User: What surface does this antibody Fv cover on its target, a GIY-YIG nuclease family protein from Austwickia?

Target: MTGHVGEHPYRGFTPRAGIYSITCQRTGKTYVGCTDHLVGAMNGHRFKLANGMHPNRVMQADYDAYGDTAFDYSIHDEIAAEEYADTSIADLDALRDLWVDQLGLDEGRTY

Starting binder: VH: EVQLVESGGGLVQPGGSLRLSCAASGFDISFYTTHWVRQAPGKGLEWVAYIGLFDGRIDYADSVKGRFTISADTSKNTAYLQMNSLRAEDTAVYYCARSDPEDIDFPPSYFDYWGQGTLVTVSS VL: DIQMTQSPSSLSASVGDRVTITCRASQDIRDYLAWYQQKPGKAPKLLIYSASSLYSGVPSRFSGSGSGTDFTLTISSLQPEDFATYYCQQYYYKPTTFGQGTKVEIK

The predicted pose of the binder on its target:
Amino acid sequence: MTGHVGEHPYRGFTPRAGIYSITCQRTGKTYVGCTDHLVGAMNGHRFKLANGMHPNRVMQADYDAYGDTAFDYSIHDEIAAEEYADTSIADLDALRDLWVDQLGLDEGRTY
Amino acid sequence: EVQLVESGGGLVQPGGSLRLSCAASGFDISFYTTHWVRQAPGKGLEWVAYIGLFDGRIDYADSVKGRFTISADTSKNTAYLQMNSLRAEDTAVYYCARSDPEDIDFPPSYFDYWGQGTLVTVSS
Amino acid sequence: DIQMTQSPSSLSASVGDRVTITCRASQDIRDYLAWYQQKPGKAPKLLIYSASSLYSGVPSRFSGSGSGTDFTLTISSLQPEDFATYYCQQYYYKPTTFGQGTKVEIK
């Protein structure tokens, strides 16, 4: 059970940090993100797109035009919980930049 | 006009419980992060907890983990803080505050609107 | 946790004076720094976010500067309504943390 120190039920899952992407298959445009909470970040994108409130206006317009099924979510790197304790936001940004290069993205193909 | 109104504070004995409410108007809490920040009498500010309904994120200060639970009811546009196993050091004015999530990956935690606060006193 | 240290703890100044308050972070927080004003018995109010961005409706006599670990709030010409306690806040590392406050008293 229950709500005490250590394992506790008030969170649904263990947060994982990492690098992910969201690609619109109809336009070929890709967002590459880094975060300390992969599931939260991807759910946040889905929620905001579905409700017309996404901060990236181009991405929202593509979602409105082509729908949710046009968008593909992929995880590229995950940082283990023990490694993340030693990882800075700057390290995540550097890893994201490496993935932008590996995916071959330029400004015209990014959100 | 954006407003936040806290309620539910009062005097309680150690080990007791209280439930605070943060009623929001002028915006939909589903699209923002809602935080609790407390201030002990004559002291500075301490972050307590937050909820981001849009992304499902919840977190707590170490000093309250396992004792406090943040929640929200979107039909009432209201967030709550359930405080259990209260201690004397939990005595404070409790503010609710809003943050605009400019960045979905790392939602910012600075607070553009605050309520007026509700006093919680934990005393024998 | 990131420690935020404000200086001075208190100061007295006259109306019209230029007032400078500093805030030092224990680690590099880039520009993820906010400033708040709190009057007695009231909630804090946001003045500055992102180290130097003036929040909407805040008088232009308030300004913020700095990055990394050293930050400054400046009030260019102190007014009677600026009597308050001022707090800095970092929001780069979890948990977000506040400085201990600087009390500004009008002579």

Reply: It covers a helical face around G44, F47 and K48, a strand and loop from C34 to H37, and another helix bearing I89 and D93. All structures and outcomes here are computed, with no lab measurement behind them. Binder residues carry HC or LC for heavy or light chain, unprefixed residues are the target's, and numbering is sequential along each chain.

User: Before I order HC R57N with LC Y92S, does the pair hurt binding?

Reply: Yes, predicted binding suffers. In CDR-H2, HC R57 hydrogen-bonds to T35 and forms a salt bridge with D36; the shorter, neutral asparagine keeps only the packing on H37. In CDR-L3, serine gives up most of the tyrosine's contact with I89, though LC Y32 moves in. Either loss could matter.

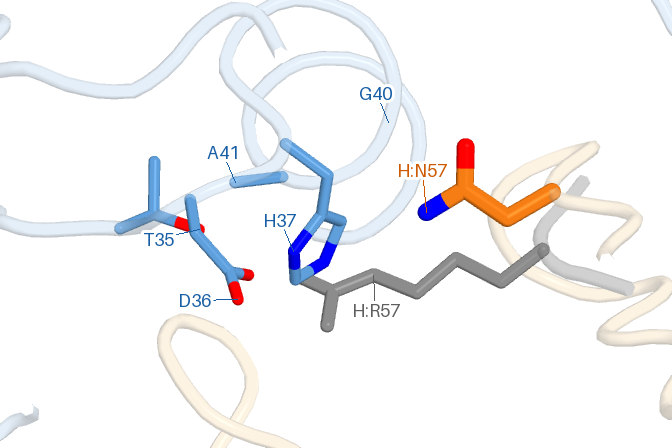
HC R57N near T35, D36 and H37, with old side chains gray, new ones orange and target residues blue. Here and below, any dashes link polar atoms that lie close in one sampled model; the text goes by what most predictions agree on, which may be fewer bonds.

User: Do HC E102P, HC I104L and LC Y92R improve or worsen binding?

Reply: They are predicted to worsen it. LC R92 trades packing on I89 for a salt bridge with D93. In CDR-H3, leucine keeps H45, K48 and P55 but loses A41, G44 and H54. HC position 102 only grazes P55 either way, although proline might constrain the loop.

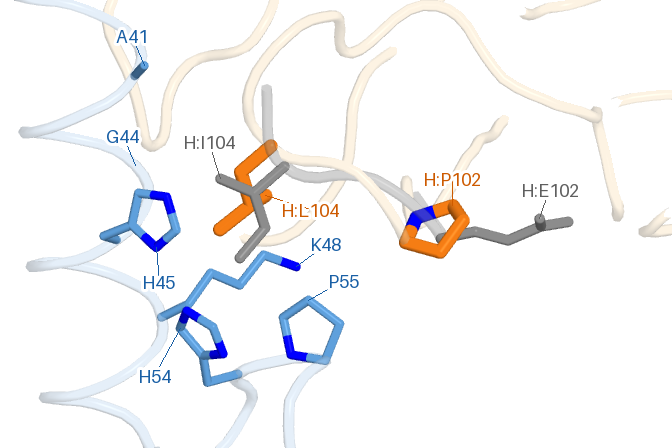
HC I104L and HC E102P near H45, K48, H54 and P55.

User: Do HC F31Y, HC D55N and LC R30E undermine what the reference does well?

Reply: Yes, severely in the prediction, which finds no reliable pose. In the reference, HC F31 lies against F47, N51 and M53, HC D55 against G40, and LC R30 pairs with D93. Glutamate facing that aspartate could repel it, but the three changes cannot be separated.

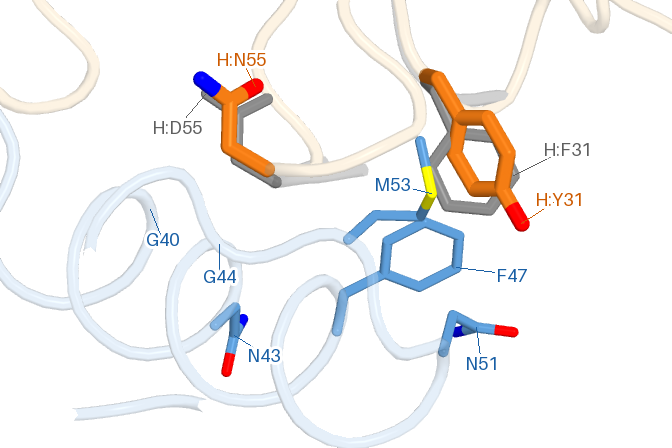
HC F31Y and HC D55N, overlaid on the earlier pose, near G40, F47, N51 and M53.

User: Say whether HC F31E, HC D55H and LC Y92P hurt or help.

Reply: They hurt predicted binding badly, leaving the pose uncertain. Plausibly, a charge suits the largely nonpolar F47 and M53 patch poorly, histidine crowds G40, or proline cannot replace the ring on I89.

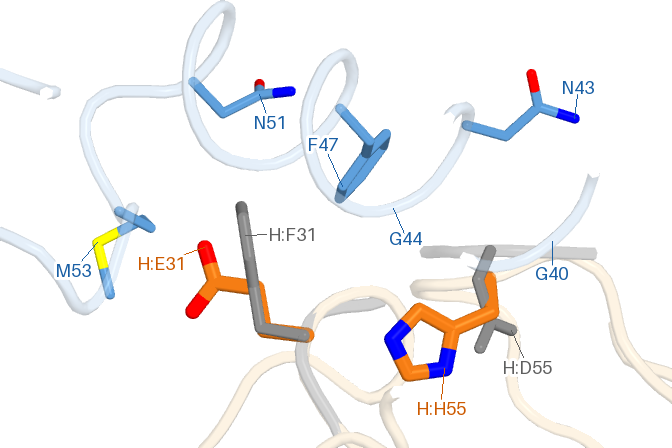
HC D55H and HC F31E, overlaid on the earlier pose, near G40, F47 and M53.

User: If we introduce HC S30R, HC I104L and LC Y93G, should we expect improvement?

Reply: Yes, improvement is expected, and this becomes the reference. In CDR-H1, serine only brushes F47, whereas the longer arginine packs against it, a possible source of the gain. HC L104 again loses A41 and G44 but now holds H54 alongside H45, K48 and P55. LC position 93 has no stable contact before or after.

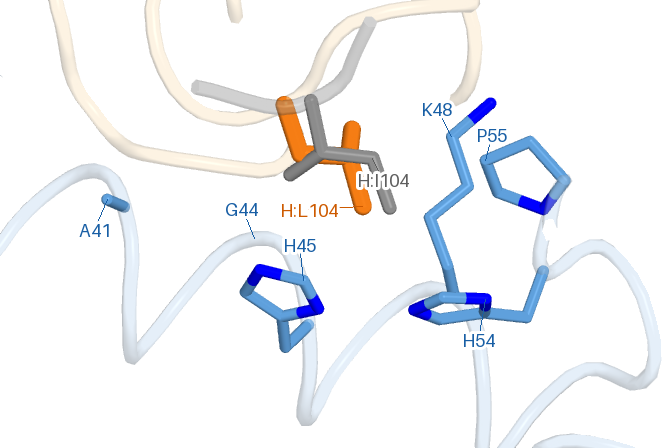
HC I104L near H45, K48, H54 and P55.

User: Would ordering HC I58P with LC R30Y cost us binding?

Reply: Yes, the predicted loss is large, with no dependable pose. In this reference, HC I58 only skims Y10 and LC R30 only skims D93, so the contacts explain little. Proline may distort the CDR-H2 backbone, and tyrosine removes a positive charge near D93.

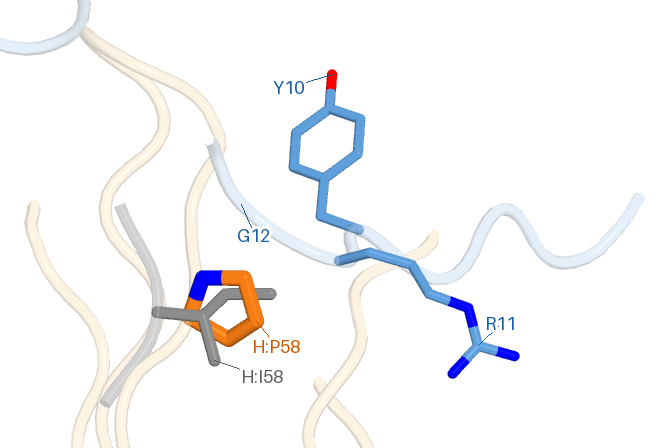
HC I58P, overlaid on the earlier pose, near Y10, R11 and G12.

User: Is binding better or worse with LC Y32D and LC Y92R?

Reply: It is predicted to be better, making this the reference. LC R92 keeps the tyrosine's packing on I89 and adds a salt bridge with D93, suiting a spot with both nonpolar and acidic parts. LC position 32 makes no lasting contact either way. The pose shifts, and HC F106 leaves C34, T35 and D36. LC Y92R also appears in an earlier losing variant, where it misses I89, so context seems to matter.

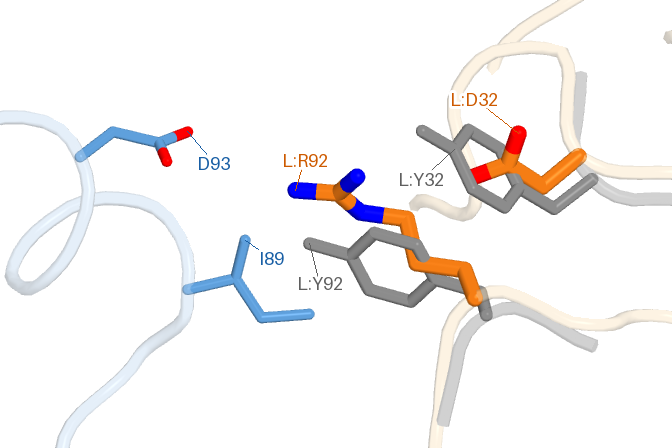
LC Y92R and LC Y32D near I89 and D93.

User: Do HC G52S, HC L104M and HC F111L erode the reference's strengths?

Reply: Yes, binding is modelled as weaker, so the reference stays. Methionine gains G44 and loses H54, while HC positions 52 and 111 make no steady target contact. HC F54 also gains G44 and HC D100 pairs with K48, so the contacts do not readily explain the decline.

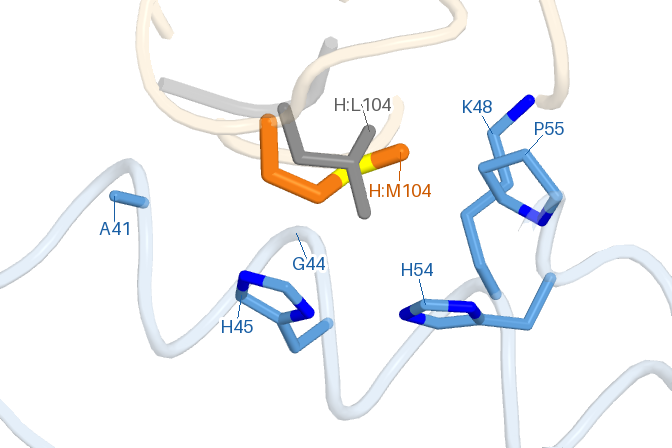
HC L104M near G44, H45, K48 and H54.

User: Do HC R30F, HC E102Q and HC F111L hurt or help?

Reply: They help in the prediction, and all three carry into the new reference. HC F30 takes over the packing on F47, where ring against ring may suit better than a charged side chain. HC Q102 still just grazes P55, and HC L111 stays off the target. Elsewhere, HC Y32 gains M53, HC I58 gains G6, and HC F54 exchanges F47 for G44. No single change can claim the benefit.

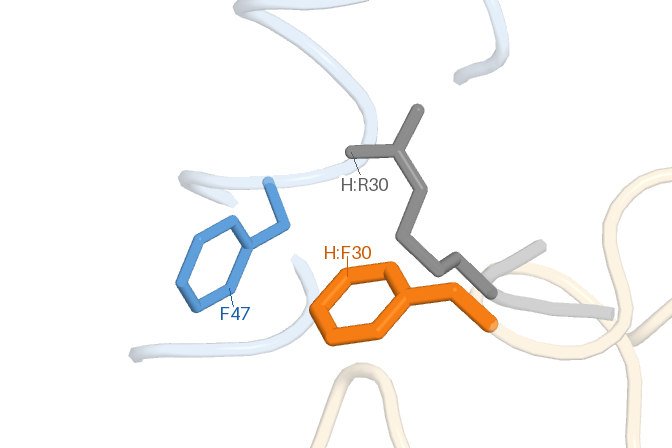
HC R30F beside F47.

User: Should we expect a gain from HC F31G, HC P101L and LC G93A?

Reply: No, expect a decline. Glycine gives up HC F31's packing on N51 and M53 and its backbone hydrogen bond to K48. The other two positions have only marginal contacts to lose. HC R57 also loses its bonds to T35 and D36, and HC D105 its bond to the C34 backbone, suggesting the disturbance spreads.

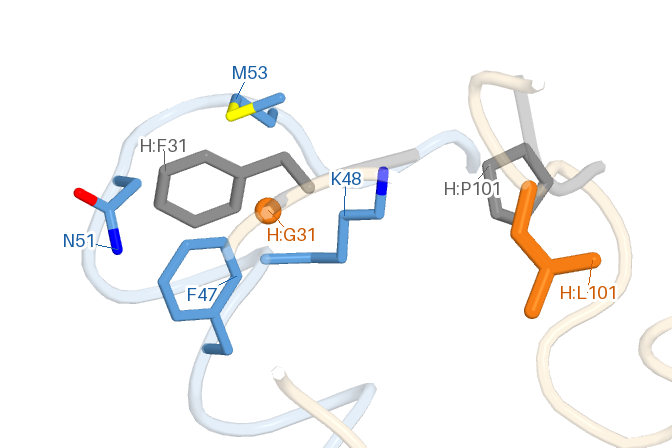
HC F31G and HC P101L near F47, K48, N51 and M53.

User: Before HC Y32F with HC L104M goes on order, does it harm binding?

Reply: No, it is predicted to be essentially neutral, and the reference stays. HC F32 loses the tyrosine's contact with M53, methionine again swaps H54 for G44, and HC R57 picks up G40. Methionine therefore looks tolerable here, unless the two changes offset each other.

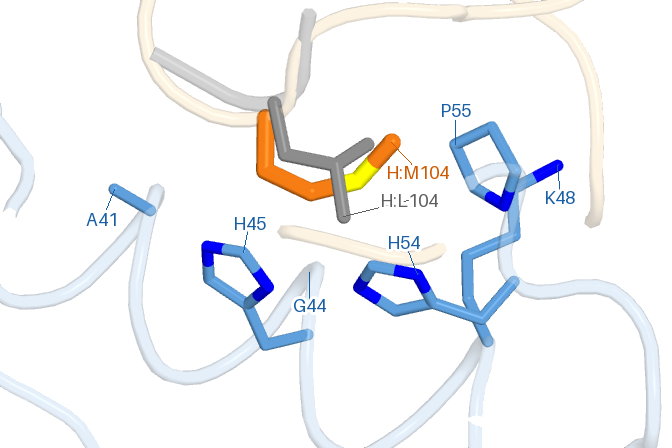
HC L104M near G44, H45, H54 and P55.

User: Which way do HC I58Y, HC P101S and LC R92H move binding?

Reply: Sharply down, as modelled. LC H92 keeps I89 but loses the salt bridge with D93, as fits a shorter, mostly neutral side chain. HC Y58 leaves G6 and only brushes H8 and P9. HC S101 loses proline's faint contacts and may loosen CDR-H3, where HC D105 loses its bond to the C34 backbone.

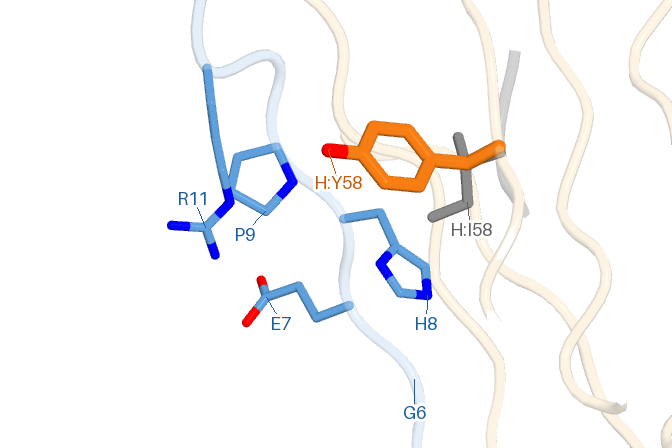
HC I58Y near G6, H8 and P9.

User: Do HC P101E, HC L104F and LC G93R undercut the reference?

Reply: Yes, computed binding falls. HC F104 keeps leucine's partners and adds G44, while LC R93 packs on I89 and hydrogen-bonds to the Y84 and T87 backbones. However, HC E101 only skims P55, HC I58 moves from G6 to Y10, and HC D105 again loses the C34 backbone bond. Added contacts need not mean a better fit.

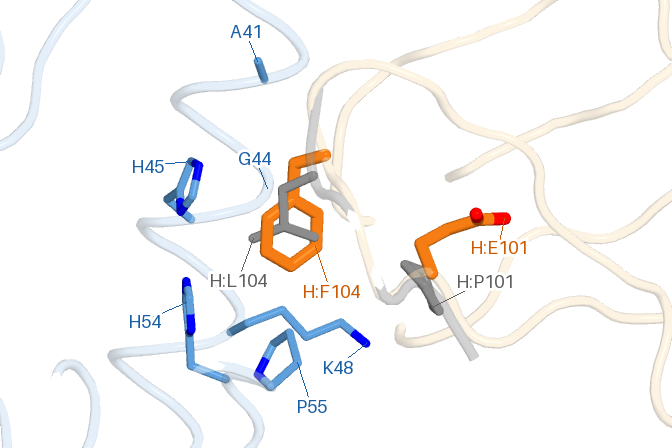
HC L104F and HC P101E near G44, H45, K48 and P55.

User: Are HC I51L, HC L53S and HC F54L a help or a hindrance?

Reply: A major hindrance, by prediction. In CDR-H2, HC L51 gains V5 as HC S53 largely lets go of it. HC L54 keeps G44 and K48 and adds F47, yet HC L104 loses H54 and P55, and HC D105 its C34 backbone bond. Reshaping CDR-H2 may unsettle how CDR-H3 sits.

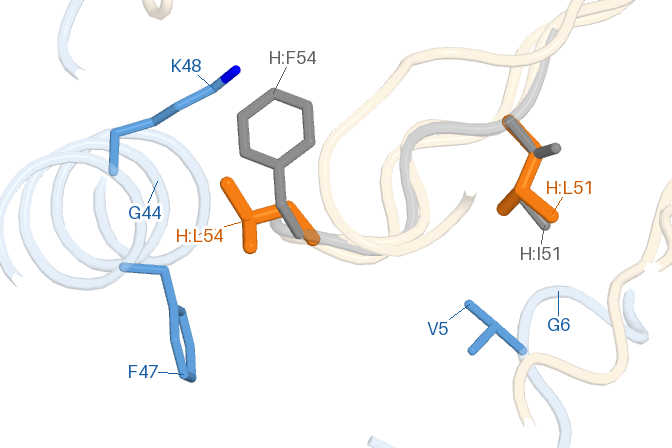
HC F54L and HC I51L near V5, G44, F47 and K48.

User: Would HC R57Q, HC I58F and HC L104P be expected to improve the binder?

Reply: No, expect a steep decline. Glutamine keeps H37 and bonds to the G40 backbone but, like asparagine earlier, loses T35 and D36. HC F58 moves from G6 to H8 and F13. The compact proline packs only on G44 and H45, giving up K48, H54 and P55. CDR-H1 also loses several contacts, so the damage is widespread.

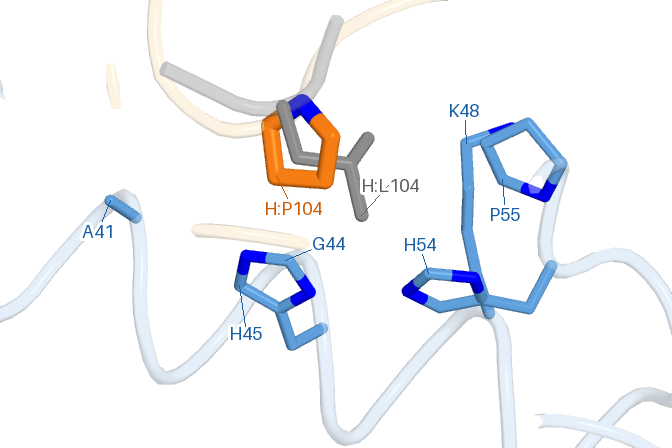
HC L104P near G44, H45, K48, H54 and P55.

User: Which design is best overall?

Reply: The one combining HC S30F, HC E102Q, HC I104L and HC F111L with LC Y32D, LC Y92R and LC Y93G. It has a confidently modelled interface and is predicted to bind far better than the start.

Its sequence: VH: EVQLVESGGGLVQPGGSLRLSCAASGFDIFFYTTHWVRQAPGKGLEWVAYIGLFDGRIDYADSVKGRFTISADTSKNTAYLQMNSLRAEDTAVYYCARSDPQDLDFPPSYLDYWGQGTLVTVSS VL: DIQMTQSPSSLSASVGDRVTITCRASQDIRDDLAWYQQKPGKAPKLLIYSASSLYSGVPSRFSGSGSGTDFTLTISSLQPEDFATYYCQQYRGKPTTFGQGTKVEIK

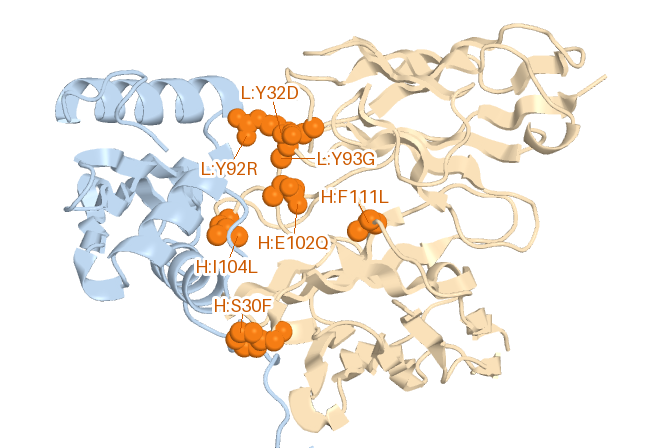
The final complex, with the target pale blue, the binder pale orange and side chains that differ from the start as orange spheres.

User: What does this target want from a binder?

Reply: The predictions favor aromatic rings at HC 30 and 31 against F47, N51 and M53, and at HC 54 over G44 and K48. They favor a medium nonpolar side chain at HC 104 among H45, K48, H54 and P55, and aliphatic ones at HC 53 and 58 beside V5 and G6.

They also favor matched charges: HC R57 and LC K94 at D36, LC R30 and LC R92 at D93, and HC D100 at K48. HC D105, never varied, hydrogen-bonds to Y20, Y31, C34 and T35.

They disfavor removing those arginines, replacing HC F31 or HC P101, and putting proline or an aromatic ring at HC 58. Since every variant combines changes, each preference remains an inference.